Mutations in a minibinder against a bacterial thioredoxin-like fold protein

A loop methionine, the first of two in a row, stands out in the site addressed here, since side chains from two binder helices gather around it. It belongs to the target, a bacterial thioredoxin-like fold domain-containing protein, and the design facing it is a minibinder of 76 residues. All structures are models, and whether a mutation strengthens, weakens or maintains binding is decided by computation rather than measurement.

Target sequence: MKLIQVLGPGCAKCQALLKNAEEAVKQLGMDAHIEKVSDINMITSFGVMMTPALVVDGELKLQGKVATVDEIKRILAS

Starting binder sequence: GPSPEELERQDAKIFEILDRAGELVLEKGFNEDEIEAFFRREFAGKSPRMRRMGRFLIRVWKRMIREYRRARARNQ

That methionine is target M49. In the starting model it is contacted by V25 and L26 from binder helix 1 and by W61 and M64 from helix 3, with L26 also reaching target M50 and M64 reaching target G47. The rest of the site lies mainly on a target helix. Binder I14 and M53 rest against its I40, binder F56 lies on N41, and binder F15 touches I40, I43 and the loop residue P9. Each candidate is made from, and compared with, the working design, meaning the best design up to that point.

F15W, in helix 1, leaves predicted affinity about the same. The larger indole keeps the contacts with target P9, I40 and I43 and adds G8 and T51, while binder V60 comes against target T44. The wider contact brings no clear benefit, and the starting sequence remains the working design.

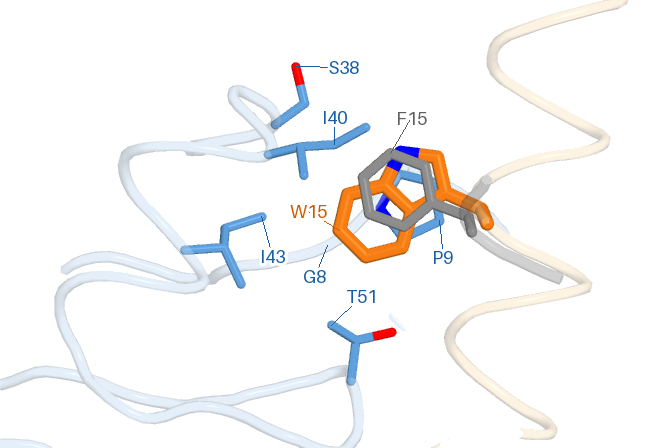
F15W with target G8, P9, S38, I40, I43 and T51, showing the old side chain in gray, the new one in orange and target residues in blue. Only one of the repeated predictions is pictured each time, with dashes for its possible hydrogen bonds; some don't hold up in repeat predictions, and the text doesn't count them.

D19N, one turn along helix 1, is computed to be favorable. The aspartate only grazes target T51, whereas the asparagine hydrogen bonds to both its backbone and its side chain. Binder V60 also gains contact with target T44. An amide can donate as well as accept hydrogen bonds and is less costly to shield from water than a carboxylate, which probably suits this loop. D19N is carried forward.

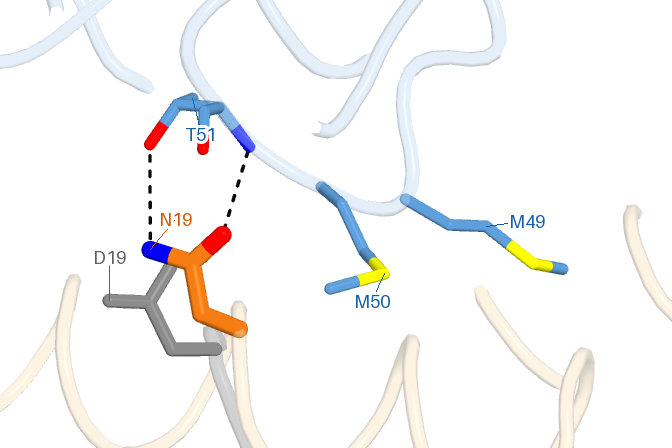
D19N beside target M49, M50 and T51.

With F56L, in helix 3, computed binding goes down. The phenyl ring lies against target N41, but leucine hardly reaches it. A broad, flat side chain seems to cover this part of the target helix better than a shorter, branched one, and F56 stays.

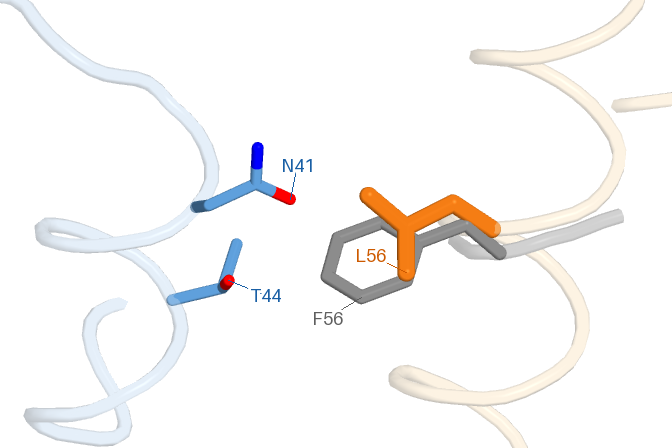
F56L with target N41 and T44.

The F15Q candidate is a far poorer predicted binder. In the working design, F15 sits among target P9, I40, I43 and T51; with glutamine, the binder cannot be placed reliably. A polar amide is probably a poor substitute for a ring in this largely nonpolar patch.

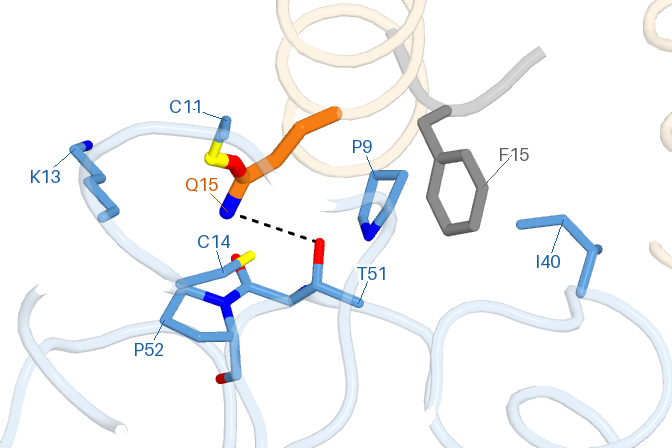
F15Q with target P9, C11, K13, C14, I40, T51 and P52.

F15W, now made in the presence of N19, decreases predicted affinity. Tryptophan touches the same target residues as phenylalanine, but binder N19 loses its hydrogen bonds to target T51. In this background the bulkier ring may shift the neighboring helical turn away from the loop. The working design keeps F15.

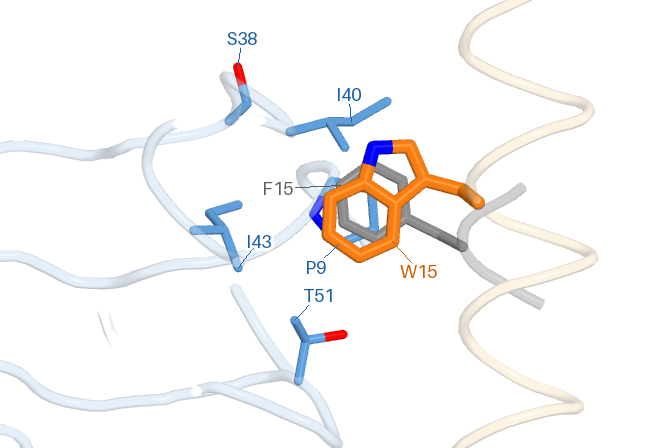
F15W with target P9, S38, I40, I43 and T51.

V60T, in helix 3, is computed to be unfavorable. Valine rests on target T44, while threonine makes only marginal contact. The two side chains are nearly the same shape, so the likely cause is the exchange of a methyl group for a hydroxyl at a nonpolar contact.

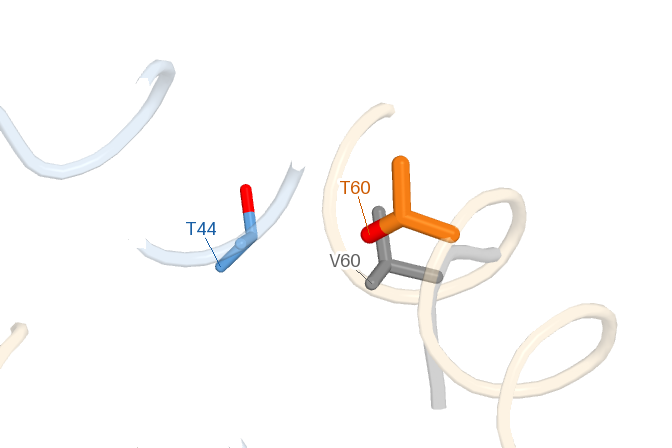
V60T opposite target T44.

Computed binding goes down sharply with L26G. The helix 1 leucine spans target M49 and M50, and the glycine candidate yields no trustworthy model of the complex. Removing the side chain presumably uncovers the methionines, and glycine may also weaken the helix.

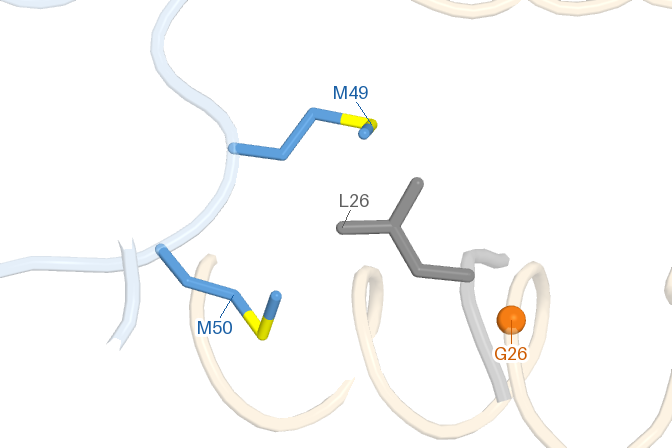
L26G with target M49 and M50.

M64K, in helix 3, causes a large decrease in predicted affinity. Lysine still lies against target G47 and M49, as methionine does, although binder V60 loses target T44. The long chain can evidently occupy a similar place, but its charge is probably unwelcome beside a hydrophobic loop.

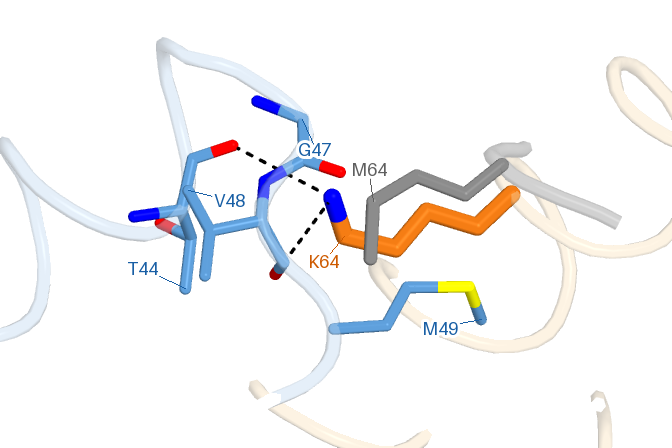
M64K with target T44, G47, V48 and M49.

K13R is computed to be neutral. Neither lysine nor arginine at this helix 1 position makes lasting contact with the target, and the positive charge is conserved. A contact appears between binder E23 and target M50 without a discernible gain, so the mutation is not kept.

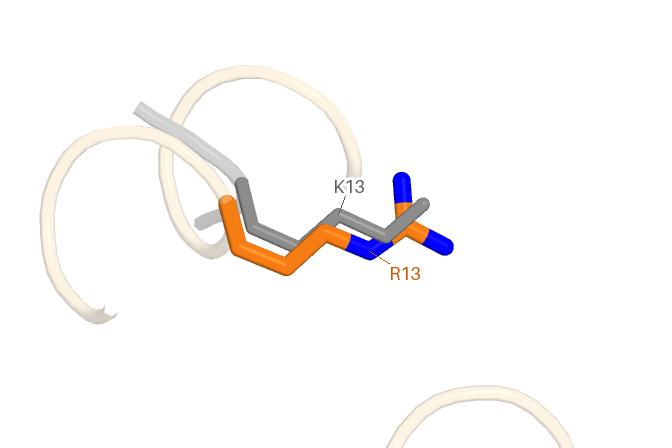
K13R, with no target residue near enough to draw.

F56S gives a much poorer predicted binder. Serine has no persistent contact in place of the ring's contact with target N41, and binder V60 separates from target T44. Binder D11 now touches target I40, but this does not compensate. Together with F56L, the result suggests that position 56 needs size and reach.

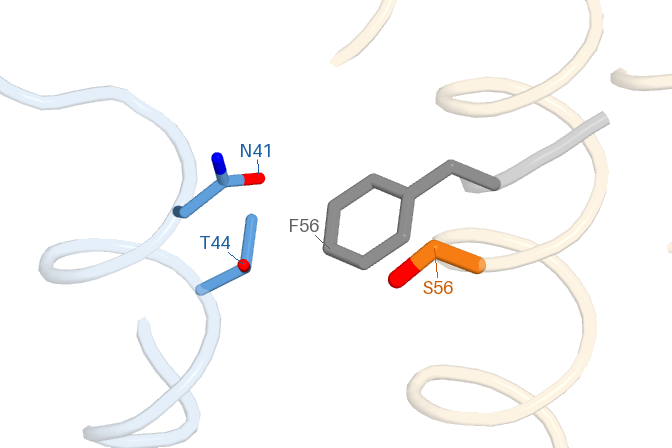
F56S with target N41 and T44.

Predicted affinity decreases with Q10E, in helix 1. Neither residue engages the target consistently, so the contacts do not explain the result. The added negative charge might act at a distance or within the binder.

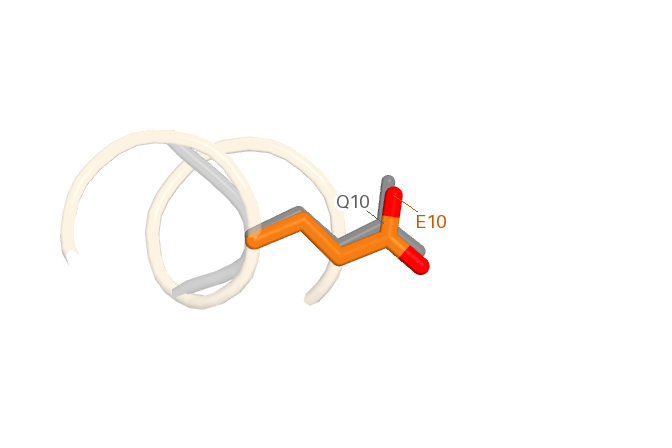
Q10E, with no target residue within drawing distance.

L26Y is computed to be strongly unfavorable. Where leucine covers target M49 and M50, tyrosine leaves the placement of the binder uncertain. Since both glycine and a large, polar-tipped ring fare badly, the position appears to call for a nonpolar side chain of moderate size.

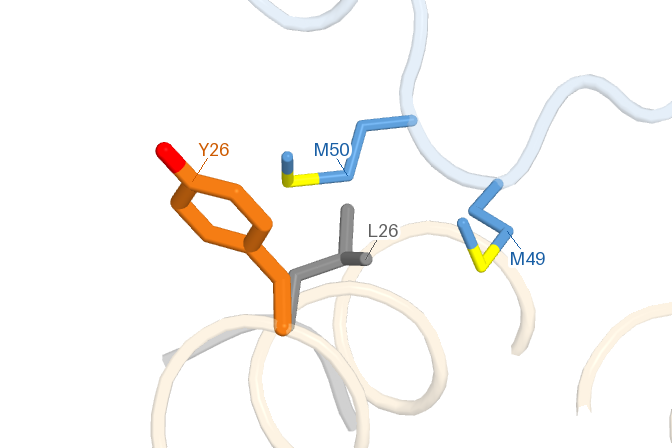
L26Y beside target M49 and M50.

With F15Y, computed binding falls steeply. Tyrosine keeps target P9 and I40 and forms a hydrogen bond to the backbone of S38, but it gives up I43 and T51, and binder M53 loses target I40. Accommodating the hydroxyl may draw the ring out of its nonpolar seat, at a cost greater than the new bond repays.

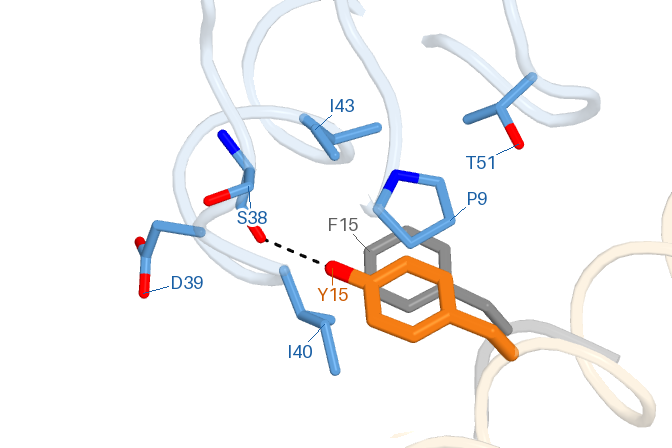
F15Y with target P9, S38, D39, I40, I43 and T51.

L7V makes no appreciable difference to predicted affinity. The position is early in helix 1, and neither side chain has a stable contact with the target. The working design still carries D19N alone.

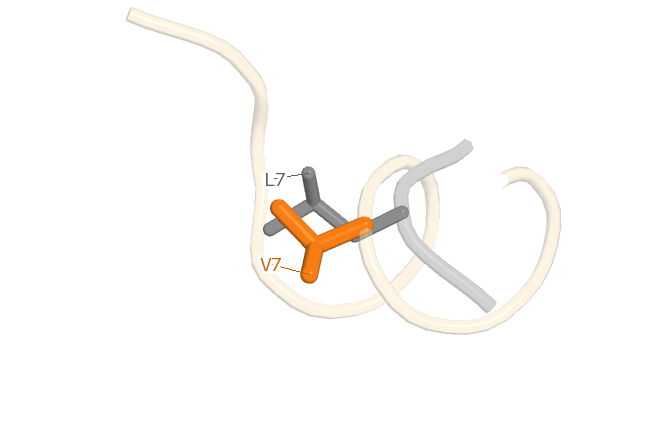
L7V, with no target residue close enough to show.

The W61F candidate is a far better predicted binder. Both rings reach from helix 3 to target M49, and binder E23 gains contact with target M50. That contact also appears with the neutral K13R, so it is unlikely to account for the gain. The smaller ring may let the two binder helices settle more comfortably around the methionines, although the contacts alone do not establish this. The working design becomes D19N/W61F.

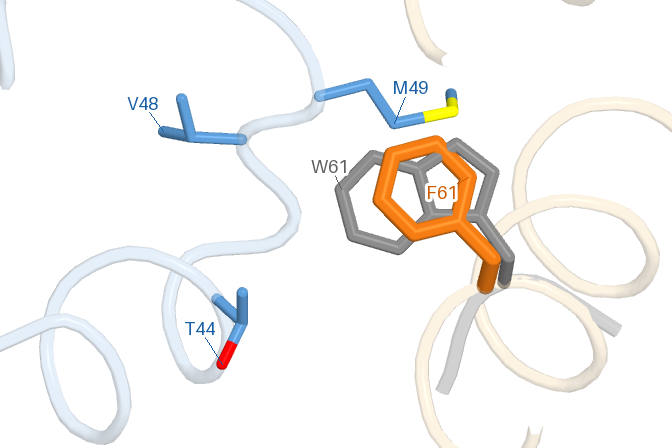
W61F with target T44, V48 and M49.

L18F, in helix 1, leaves computed binding essentially unchanged. Leucine touches target M49, whereas phenylalanine extends across I40, T44, V48, M49 and M50. Crowding may offset the added coverage, but the contacts give no clear reason for the lack of benefit. L18 is retained.

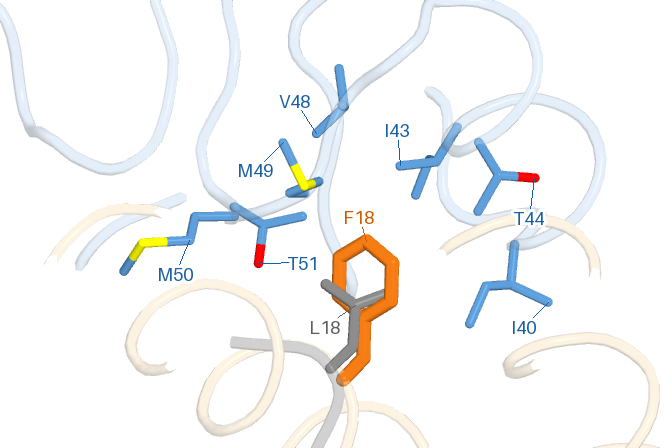
L18F with target I40, I43, T44, V48, M49, M50 and T51.

When F15W is made on D19N/W61F, predicted affinity increases. The indole meets target P9, I40, I43 and T51, just as the phenyl ring does, and this time binder N19 keeps its hydrogen bonds. On helix 3, R63 gains a hydrogen bond to the backbone of target T44, and M64 gains contact with the same residue. Only W61F distinguishes this background from the one in which F15W is unfavorable, which suggests that a smaller ring at 61 lets the binder accommodate a larger one at 15. F15W joins the working design.

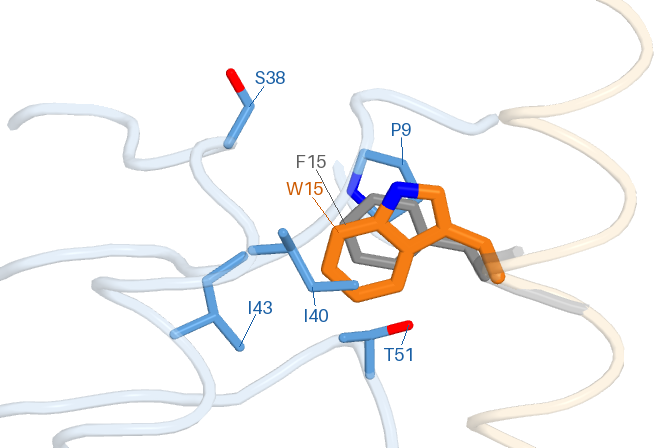
F15W among target P9, S38, I40, I43 and T51.

V25L, in helix 1, is computed to be highly unfavorable. Leucine contacts target M49 as valine does, but neighboring binder L26 loses target M50 and the strand residue Q63, and binder R63 loses its hydrogen bond to target T44. The longer side chain may act as a wedge, disturbing contacts on both helices.

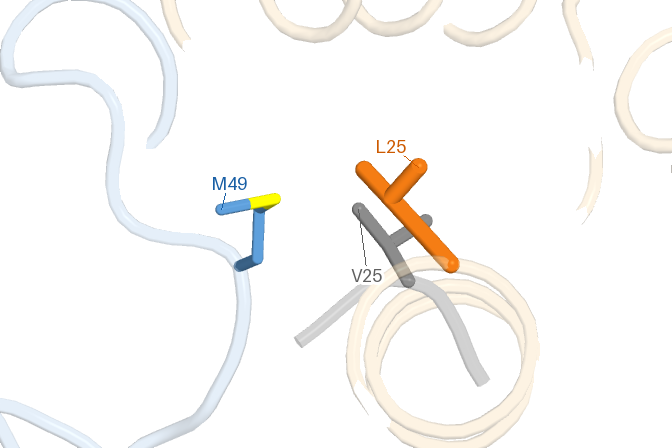
V25L next to target M49.

F56A greatly decreases predicted affinity. Phenylalanine here covers target I40 and N41, while alanine holds no regular contact. Binder E23 parts from target M50, L26 parts from target Q63, and the bond from R63 to target T44 disappears. New contacts of binder I14 with target I40 and of W15 with target G8 do not make up the loss. The ring probably helps to set the orientation of the whole binder, and it is retained.

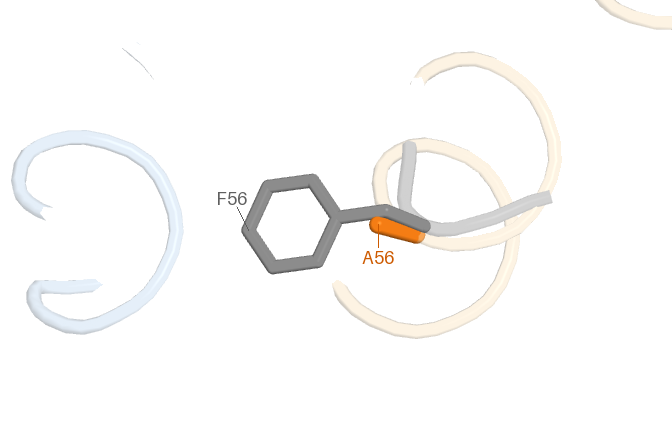
F56A, with the old binder superimposed on the new pose and no target residue near enough to draw.

The best design overall is F15W/D19N/W61F. It is a far better predicted binder than the starting design, and its interface is modelled with confidence.

Final binder sequence: GPSPEELERQDAKIWEILNRAGELVLEKGFNEDEIEAFFRREFAGKSPRMRRMGRFLIRVFKRMIREYRRARARNQ

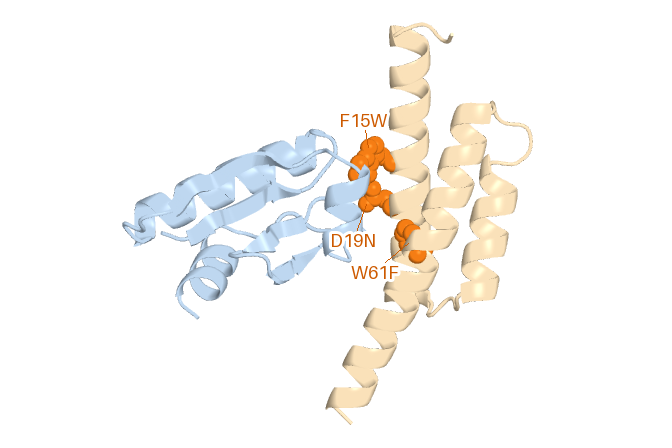
The final complex, with the target in pale blue, the binder in pale orange and the side chains changed by F15W/D19N/W61F as orange spheres.

The predictions favor a closely fitted, nonpolar enclosure for target M49, supplied by binder L18, V25, L26, F61, M64 and Y68, with L26 and E23 covering target M50. Size matters in this enclosure. Phenylalanine is preferred to tryptophan at 61, valine to leucine at 25, and leucine to either glycine or tyrosine at 26, while a larger ring at 18 adds nothing evident. Position 64 does much better with methionine than with a charged lysine.

At the patch formed by target P9, I40, I43 and T51, the predictions favor an aromatic ring without a hydroxyl at binder position 15, with tryptophan ahead of phenylalanine only in the background containing F61. Along the target helix they favor a full phenyl ring at 56 against I40 and N41, and nonpolar valine at 60 against T44. The preferred polar partner for target T51 is a neutral amide at 19, and binder R63 adds a hydrogen bond to the T44 backbone whose separate value is untested. Away from the interface, conservative mutations at 7 and 13 are tolerated, although glutamate at 10 is disfavored. The changes to avoid, by these predictions, are polar or charged groups at the nonpolar contacts, smaller side chains at 26 and 56, and added bulk that displaces neighboring contacts.